# Fitting an antibody to an arginine-rich loop of a RelE/ParE toxin

An arginine, the first of three in a row, sits in a loop near the C terminus of the target, a type II toxin-antitoxin system RelE/ParE family toxin from Micrococcales. The binder is an antibody Fv that meets this loop and the neighboring helices and strands. Every structure and outcome here comes from computer prediction, and none has been tested in the laboratory.

Target sequence: MSALSWREHPAAREEYLDALAWYDDQEAGLGDRLGDDLDNGVDFIREWPDSAPLYRGRQRIPRLRRKGTDVFPYGIIYFVRDDEVIVVAYAHERRRPGYWRKRLKDL

Starting antibody: VH: EVQLVESGGGLVQPGGSLRLSCAASGFDVDDYLIHWVRQAPGKGLEWVAYIRQDIDVTYYADSVKGRFTISADTSKNTAYLQMNSLRAEDTAVYYCAREASEERGYDARFDYWGQGTLVTVSS VL: DIQMTQSPSSLSASVGDRVTITCRASQSIGNLLAWYQQKPGKAPKLLIYSASTLQSGVPSRFSGSRSGTDFTLTISSLQPEDFATYYCQQSDVYRSITFGQGTKVEIK

This is the structural model for those sequences.
């Protein structure tokens, strides 16, 4: 089995759920479709943790990567430590750069 | 004071190339999405491309994919549009625009625009 | 891609008239719609975003509304400075960005 175990920061889980709710409020069913896109992204990361591009912003430690979603304007910010995928954020592309930076202190 | 100033427009033959510049002041190009929007003479607005520098995200309209490349140079606080394989239908005033930043980031809206630069593609 | 159908293409009205311009999206875009005003020889100016939120500095005679995929810009009492072309712009729940074809408002 090649898929790594994974976990996510509690604030990432919270924003995941908030985003699904927001999309459902725009049109019923969009939240489920966003959830599928994000979940597929996490599944890809777990199988291919080194294939996504390195995050190119100012945050360099830990070595962060970003996996863009296929359909929705999101990116999954993560790093790998001790063969575990750690998801820092489910970041909307239009959200302020680096807003998740404080979460790194808890991880 | 936020300003965007386009430059680099001019007359070019079909199949030629041109590079447009969008010089920003009053904000850092790293902190916003920068867009190019064009308007053919007597026609409406057409979105062309955007860049978000910190995550290396670019997105293009179908009409320009493979021919145009958007980029930015943080040290010059400037965005660029490299236009290759130009066609007559690319003739337009090209605007750069800044997308307003949002707490949750759901809608694109362009709060500041440059004055535009004219590109004419003619044999 | 999502298409925005804007109507009418042009209209003439008198100072003081109530003016209504509509955009229809080809599929659901939620509230992700902005309205712009463009005067001849000038760049567009943002009026409304998120379907109904008034941009700072824009007069209160401008308002926006949504019903499903139909969006409306209303000018409650047309002023001489409102002569312009108006565009809607979507930024759908995915990634695409599209403008309507524009509505030219002429003042008699």
């Amino acid at each position: 089995m090649s898929a790594l175990s994974w976990r996510e920061h509690p604030a990432a889980r919270e924003e995941y759920l908030d985003a699904l709710a927001w999309y459902d409020d725009q049109e019923a069913g969009l939240g489920d479709r966003l959830g599928d896109d994000l979940d597929n992204g996490v599944d890809f990361i777990r199988e291919w943790p080194d294939s996504a591009p390195l995050y190119r912003g100012r945050q360099r430690i830990p070595r962060l990567r970003r996996k863009g979603t296929d359909v929705f304007p999101y990116g999954i910010i993560y790093f790998v430590r001790d063969d575990e995928v750690i998801v820092v954020a489910y970041a909307h592309e239009r959200r302020r750069p680096g807003y998740w930076r404080k979460r790194l202190k808890d991880l | 004071e936020v300003q965007l100033v386009e430059s680099g427009g001019g007359l070019v033959q079909p199949g030629g190339s041109l590079r447009l510049s969008c010089a920003a002041s009053g904000f850092d190009v790293d902190d916003y999405l920068i867009h190019w929007v064009r308007q053919a003479p007597g026609k409406g607005l057409e979105w062309v491309a955007y860049i978000r520098q910190d995550i290396d995200v670019t997105y293009y309209a179908d009409s320009v994919k493979g021919r145009f490349t958007i980029s930015a140079d943080t040290s010059k606080n400037t965005a660029y549009l490299q236009m290759n394989s130009l066609r007559a239908e690319d003739t337009a005033v090209y605007y750069c625009a800044r997308e307003a930043s949002e707490e949750r980031g759901y809608d694109a809206r362009f709060d500041y625009w440059g004055q535009g630069t004219l590109v004419t593609v003619s044999s | 891609d999502i298409q925005m159908t804007q109507s009418p293409s042009s209209l003439s009205a008198s100072v003081g008239d109530r003016v209504t311009i509509t955009c229809r999206a080809s599929q659901s875009i939620g509230n992700l719609l902005a309205w712009y005003q463009q005067k001849p020889g000038k760049a567009p100016k943002l009026l409304i975003y998120s379907a109904s939120t008034l941009q700072s500095g824009v007069p209160s005679r401008f308002s926006g509304s949504r019903s499903g995929t139909d969006f409306t810009l209303t000018i409650s009492s047309l002023q001489p400075e409102d002569f312009a072309t108006y565009y809607c712009q979507q930024s759908d729940v995915y990634r695409s960005i599209t403008f309507g074809q524009g509505t030219k408002v002429e003042i008699k």

Antibody residues are marked HC (heavy chain) or LC (light chain) and numbered sequentially along each chain. Unmarked residues belong to the target. Each variant is built on and compared with the baseline, the best design so far.

## HC Arg104Gln

HC Arg104, in CDR-H3, only grazes Asp18, His92 and Arg95. What happens when it becomes a neutral glutamine?

The variant ranks about level, and the baseline stands. Glutamine brushes Arg95 alone, and HC Glu103 loses its salt bridge to that residue. The arginine probably contributes little from so marginal a position.

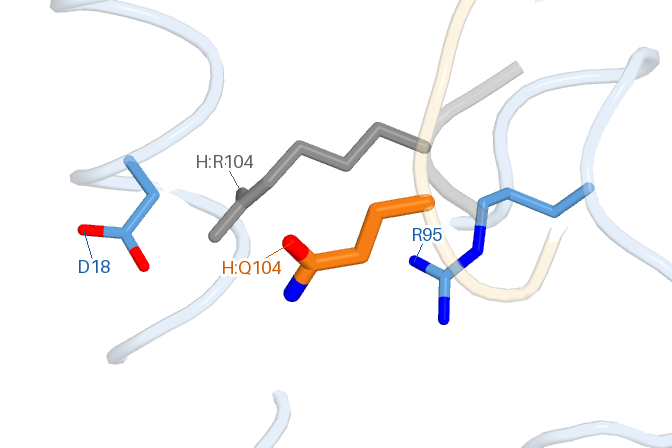
HC Arg104Gln near Asp18 and Arg95, with the old side chain in gray, the new one in orange and target residues in blue. Each close-up shows one of several predicted models, with close polar atoms joined by dashes; the discussion ignores those that don't recur across predictions.

## HC Glu99Asp + Ser101His + Glu103Pro

In CDR-H3, HC Glu99 forms a salt bridge with Arg94, HC Ser101 skims Arg94 and Arg96, and HC Glu103 holds Arg95 by a salt bridge and a backbone hydrogen bond. How does changing all three play out?

The set is predicted to strengthen binding and becomes the baseline. Aspartate keeps the Arg94 salt bridge, histidine packs against Arg96, and proline retains the backbone bond while giving up the charge pair. Added packing and a stiffer loop may help, but no single mutation can be credited.

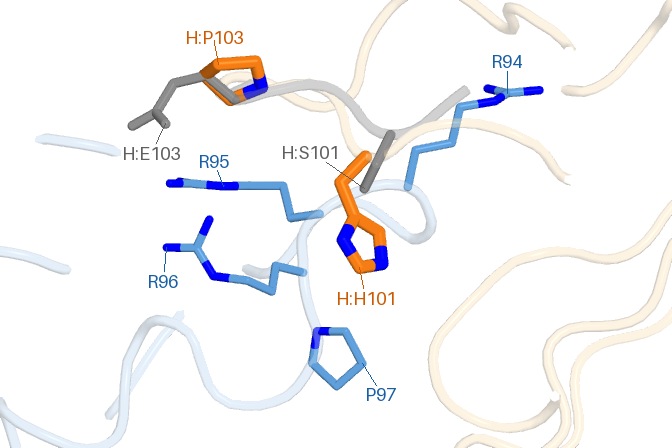
HC Ser101His and Glu103Pro beside Arg94, Arg95, Arg96 and Pro97.

## HC Leu33Gly + Tyr106Asn + LC Arg95Lys

HC Leu33, in CDR-H1, rests against Arg94, and HC Tyr106, in CDR-H3, against Trp22, Tyr23 and His92. LC Arg95, in CDR-L3, pairs with Glu93 and hydrogen-bonds to the Val71 and Phe72 backbone. What do smaller side chains do here?

The variant ranks far lower and is dropped. No reliable complex is predicted, perhaps because three separate contact patches are disturbed at once.

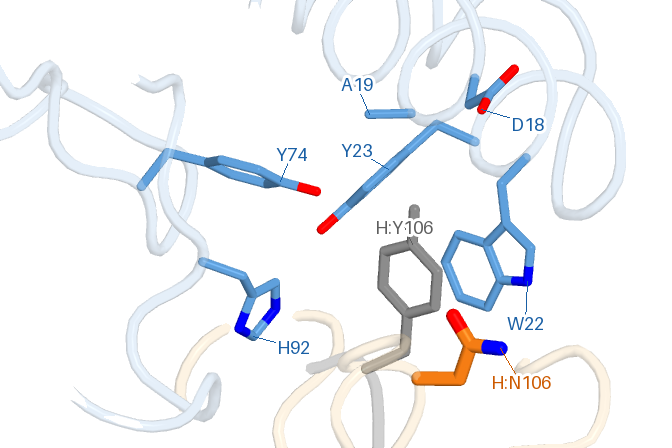
HC Tyr106Asn, laid onto the baseline's pose, near Trp22, Tyr23 and His92.

## HC Leu33Val

HC Leu33 packs against Arg94. How does valine, one carbon smaller, compare?

It is predicted to weaken binding, so leucine stays. Valine still touches Arg94, but its shorter, beta-branched shape probably fits the arginine less snugly.

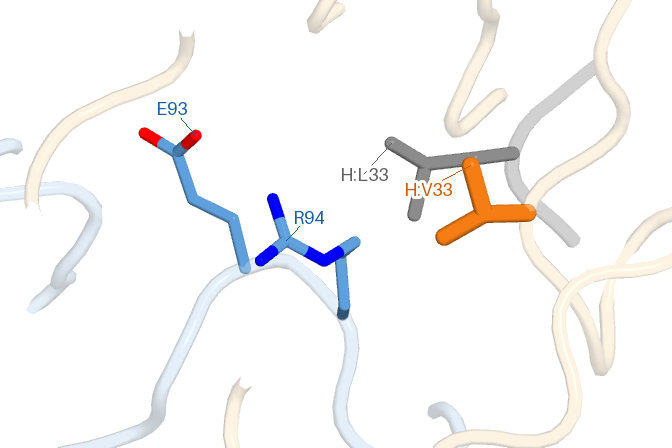
HC Leu33Val next to Glu93 and Arg94.

## HC Asp107Asn

HC Asp107, in CDR-H3, makes only glancing contact with Arg94. What follows from removing its charge?

The mutation is computed to be favorable and joins the baseline. Asparagine is just as peripheral, so the contacts do not explain the gain.

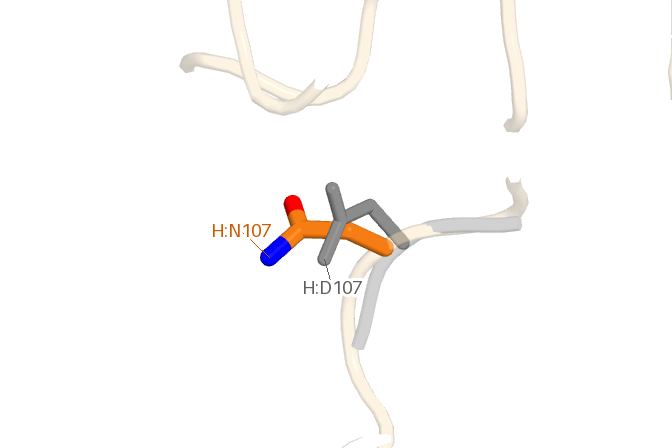
HC Asp107Asn, with no target residue close enough to be drawn.

## LC Ser91Gln

LC Ser91, in CDR-L3, has no lasting contact with the target. What does a longer polar side chain do?

This variant ranks higher and is carried forward. Glutamine hydrogen-bonds to Arg94, probably because its amide reaches where serine cannot. That appears to outweigh the loss of a backbone hydrogen bond from LC Val93 to Tyr23.

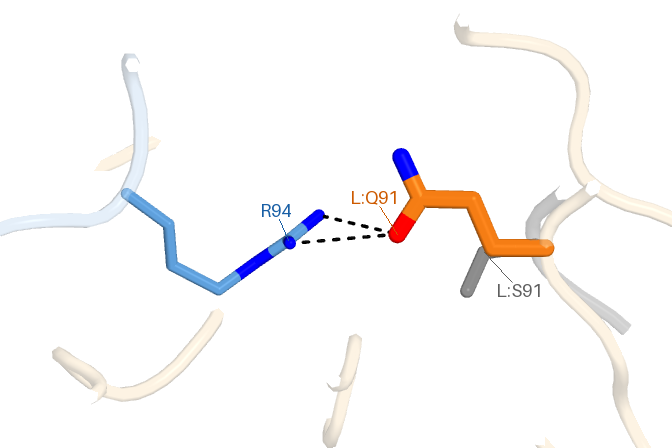
LC Ser91Gln beside Arg94.

## HC Arg104Asp

HC Arg104 still lies at the fringe of Asp18, His92 and Arg95. Does reversing its charge matter?

Predicted binding is essentially unchanged, and arginine is kept. Aspartate only skims His92 and Arg95, and HC Tyr106 loses its packing against His92. With positive, neutral and negative residues ranking alike, this position seems indifferent to charge.

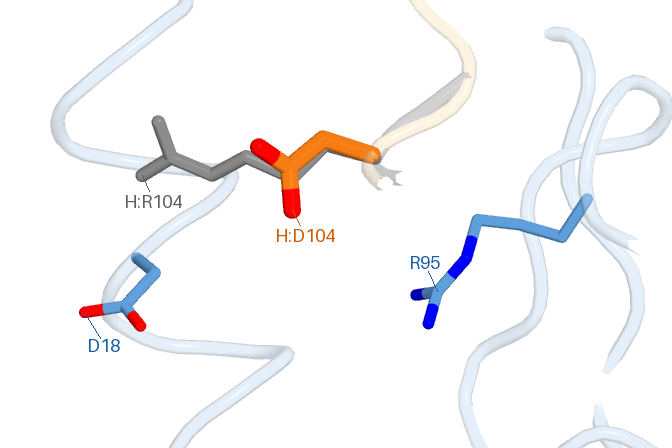
HC Arg104Asp near Asp18 and Arg95.

## HC Ile55Asn + LC Val93Met + Tyr94Pro

HC Ile55, in CDR-H2, lies against Arg66 and Glu93. In CDR-L3, LC Val93 touches Tyr23 and Leu30, while LC Tyr94 covers Val71 and Phe72 and hydrogen-bonds to Arg33. How do these three replacements fare together?

They are computed to be strongly unfavorable, and none is kept. Methionine adds contacts with Trp22 and Gln26, but proline loses the Arg33 bond and asparagine loses Glu93. This variant alone cannot show which change is costly.

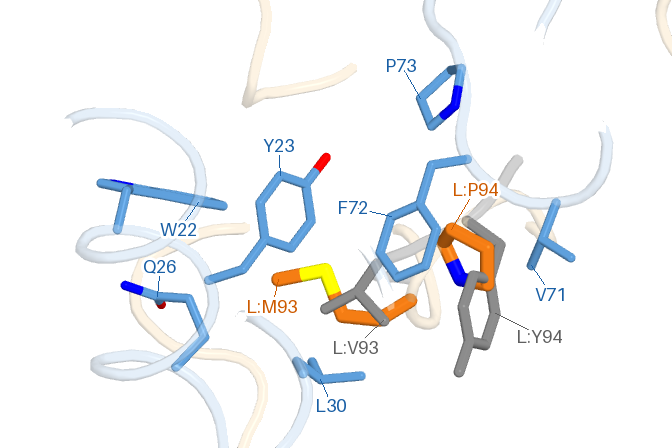
LC Val93Met and Tyr94Pro among Trp22, Tyr23, Gln26, Leu30, Val71 and Phe72.

## HC Ile55Asn

HC Ile55 spans Arg66 and Glu93. What does asparagine do by itself?

It is predicted to weaken binding greatly and is set aside. Only the Arg66 contact remains. Charged side chains have nonpolar stems, and isoleucine likely packs against these better than a polar amide can. This mutation could account for the previous result, leaving the two LC changes unjudged.

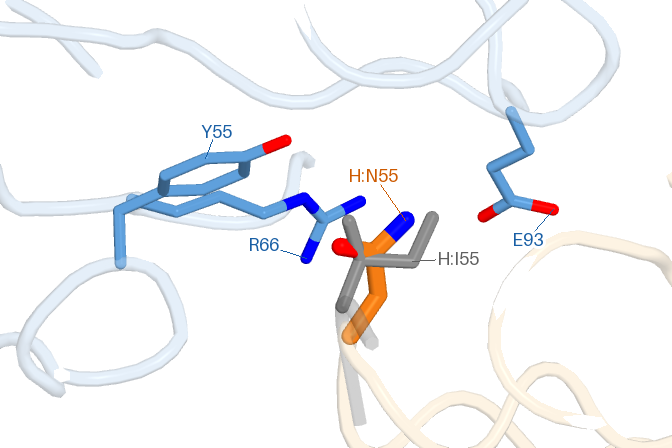
HC Ile55Asn near Tyr55, Arg66 and Glu93.

## LC Tyr94Ile

LC Tyr94 combines a hydrogen bond to Arg33 with packing against Val71 and Phe72. What if it becomes aliphatic?

The ranking hardly moves, so tyrosine remains. Isoleucine keeps the packing without the bond, while LC Val93 regains its backbone bond to Tyr23 and touches Gln26. The Arg33 bond seems dispensable, or its loss is offset.

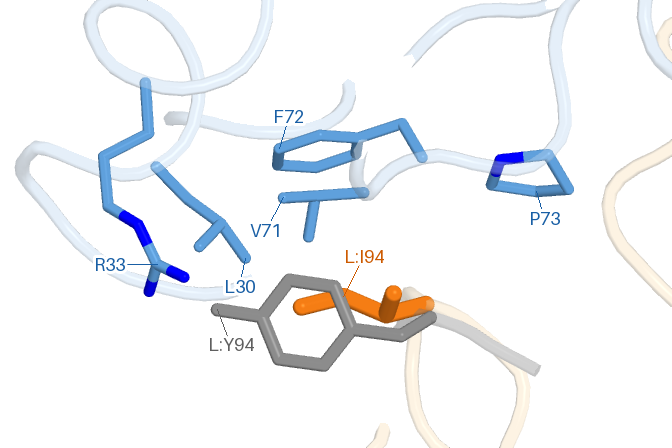
LC Tyr94Ile near Arg33, Val71 and Phe72.

## HC Arg52Ala + Asp99Gly + LC Val93Ile

HC Arg52, in CDR-H2, hydrogen-bonds to the backbone of Glu93 and Arg95 and leans on Pro97. HC Asp99 pairs with Arg94, and LC Val93 meets Tyr23 and Leu30. What comes of trimming the first two and enlarging the third?

The variant ranks far lower and is discarded, with no dependable binding position predicted. Removing two polar grips on the same target loop is a plausible cause, though neither is tested alone.

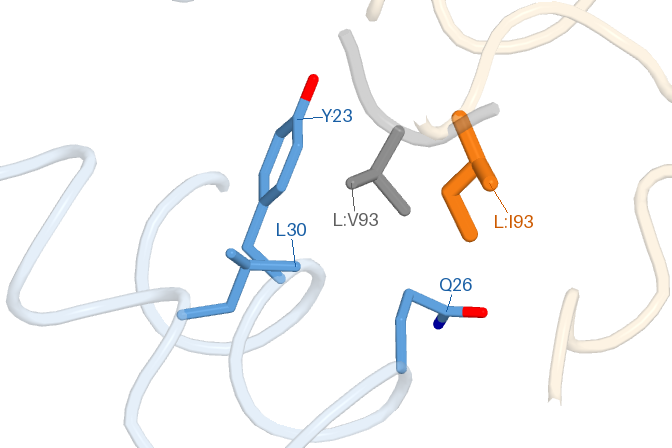
LC Val93Ile, laid onto the baseline's pose, near Tyr23, Gln26 and Leu30.

## LC Tyr94Phe

LC Tyr94 offers its hydroxyl to Arg33 and its ring to Val71 and Phe72. How does the ring alone perform?

The change is computed to be neutral, and the baseline is retained. Phenylalanine packs against all three residues, and the LC Val93 bond to Tyr23 again returns. As with isoleucine, a sizable hydrophobic side chain appears sufficient.

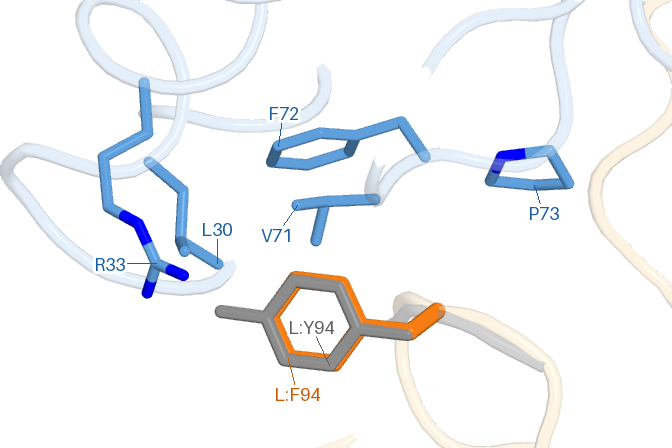
LC Tyr94Phe beside Arg33, Val71 and Phe72.

## HC Leu33Glu

HC Leu33 makes a nonpolar contact with the positively charged Arg94. How does an acid compare?

Glutamate is computed to be unfavorable and is not adopted. It forms a salt bridge with Arg94 but also sits close to the like-charged Glu93. HC Tyr50 loses its hydrogen bond to Glu93, and HC Arg52 lets go of Arg95 and Pro97. Repulsion and these disturbed contacts probably cost more than the bridge returns.

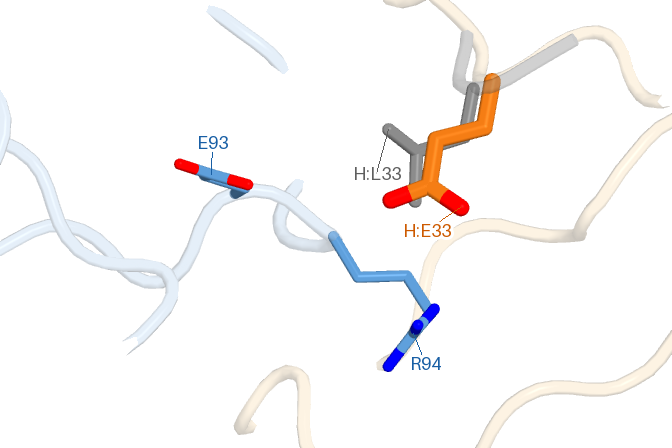
HC Leu33Glu with Glu93 and Arg94.

## HC Arg52Leu + Glu102Asp + LC Gln91Ser

HC Arg52 bonds to the backbone of Glu93 and Arg95. HC Glu102, in CDR-H3, packs against Arg94 and shares a backbone hydrogen bond with it, and LC Gln91 also bonds to Arg94. What is the effect of changing all three?

The combination is predicted to weaken binding sharply and is rejected. Its placement on the target is too uncertain to read contacts. Leucine cannot make arginine's side-chain hydrogen bonds, and serine undoes an earlier gain, so both may contribute.

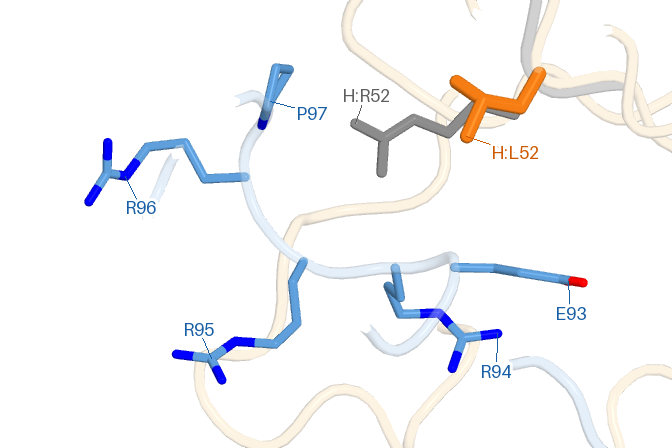
HC Arg52Leu, laid onto the baseline's pose, beside Glu93, Arg95 and Pro97.

## HC Leu33Phe + His101Gly + Ala108Asp

HC Leu33 touches Arg94, HC His101 lies against Arg96 and Pro97, and HC Ala108, in CDR-H3, just brushes Arg94. How does this redistribution of bulk and charge fare?

It ranks far lower, leaving the baseline in place. The antibody shifts on the target: phenylalanine contacts Arg94, Arg95 and Pro97, glycine scarcely reaches Arg96, and aspartate finds no steady partner. HC Tyr50 and HC Ile55 both lose Glu93. Crowding by the ring or loss of histidine's packing could be responsible.

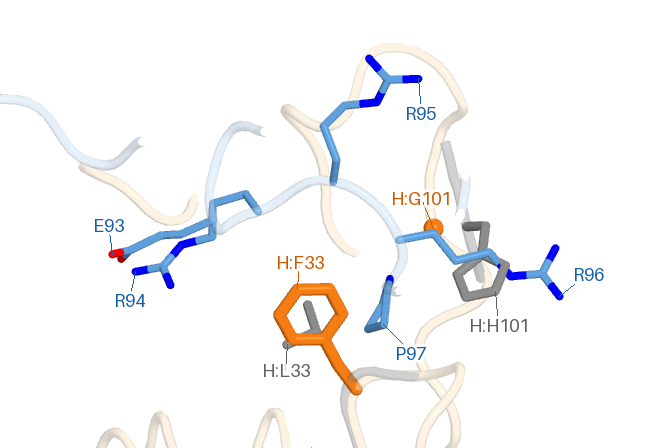
HC Leu33Phe and His101Gly near Glu93 through Pro97, with the old binder laid onto the new pose.

## HC Leu33Ala

HC Leu33 presses its branched tip against Arg94. What happens with only a methyl group there?

Alanine is computed to be strongly unfavorable, so leucine is retained. It makes no steady target contact, and HC Glu102 also stops packing against Arg94. A new salt bridge from HC Asp30 to Arg56 does not compensate. The order of leucine, valine and alanine suggests that this space needs filling.

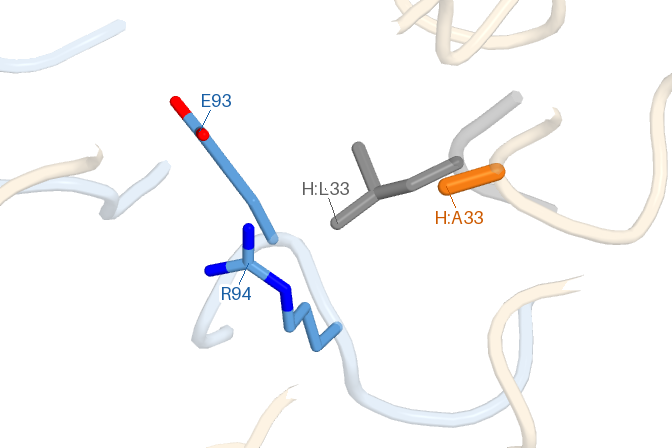
HC Leu33Ala next to Glu93 and Arg94.

## HC Glu102Asp + Tyr106Ile + LC Leu32Ile

HC Glu102 holds Arg94 through packing and a backbone bond. HC Tyr106 touches Trp22, Tyr23 and His92, and LC Leu32, in CDR-L1, touches Trp22. How does the interface respond to these three mutations?

The variant ranks about the same and is not carried forward. Aspartate preserves both Arg94 contacts, and both isoleucines meet Trp22. HC Ile106 gives up Tyr23 and His92 but adds a backbone bond to Arg94, which may balance the loss.

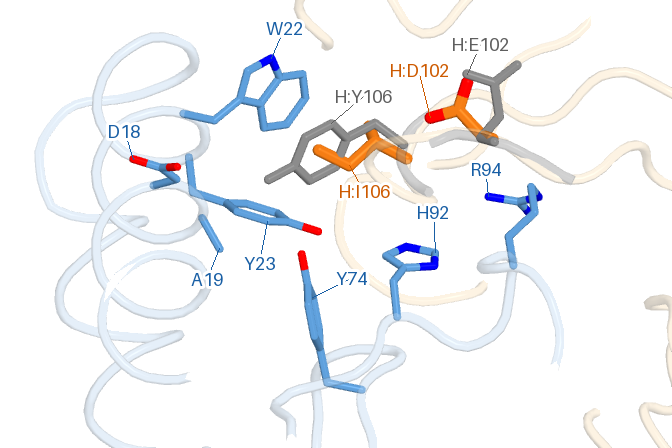
HC Tyr106Ile and Glu102Asp near Trp22, Tyr23, His92 and Arg94.

## What this target wants from a binder

The best design carries HC Glu99Asp + Ser101His + Glu103Pro + Asp107Asn + LC Ser91Gln. It ranks far higher than the start, and its interface is predicted with confidence.

Final antibody: VH: EVQLVESGGGLVQPGGSLRLSCAASGFDVDDYLIHWVRQAPGKGLEWVAYIRQDIDVTYYADSVKGRFTISADTSKNTAYLQMNSLRAEDTAVYYCARDAHEPRGYNARFDYWGQGTLVTVSS VL: DIQMTQSPSSLSASVGDRVTITCRASQSIGNLLAWYQQKPGKAPKLLIYSASTLQSGVPSRFSGSRSGTDFTLTISSLQPEDFATYYCQQQDVYRSITFGQGTKVEIK

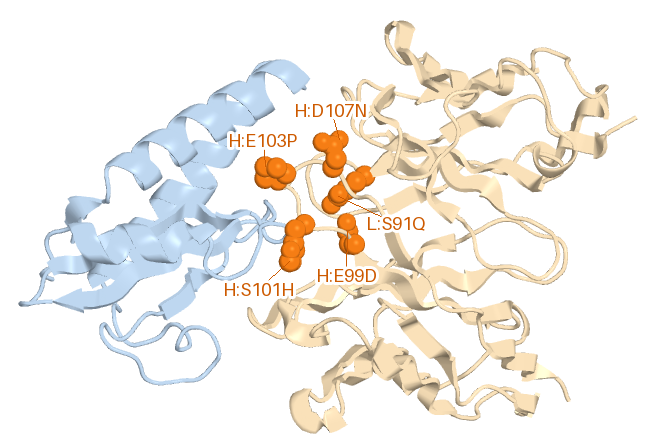
The whole final complex, with the target in pale blue, the binder in pale orange and side chains that differ from the start as orange spheres.

The predictions favor surrounding Arg94 with complementary side chains: leucine at HC 33 for packing, an acid at HC 99 for a salt bridge, and glutamine at LC 91 for a hydrogen bond. Isoleucine at HC 55 supplies nonpolar packing against Arg66 and Glu93. HC Arg52 and LC Arg95 bond to the target's backbone and look worth keeping, though they are only changed in combinations. HC His101 and HC Pro103 are favored as part of a set, and HC Asn107 for reasons the contacts do not reveal.

The modelled interface is more tolerant elsewhere. LC 94 accepts tyrosine, phenylalanine or isoleucine against Val71 and Phe72, hydrophobic residues at HC 106 and LC 32 cover Trp22, and charge at HC 104 makes little difference.

The predictions argue against shrinking HC Leu33, putting an acid there beside Glu93, replacing HC Ile55 with a polar amide, or removing several contacts with the Glu93 to Pro97 loop at once.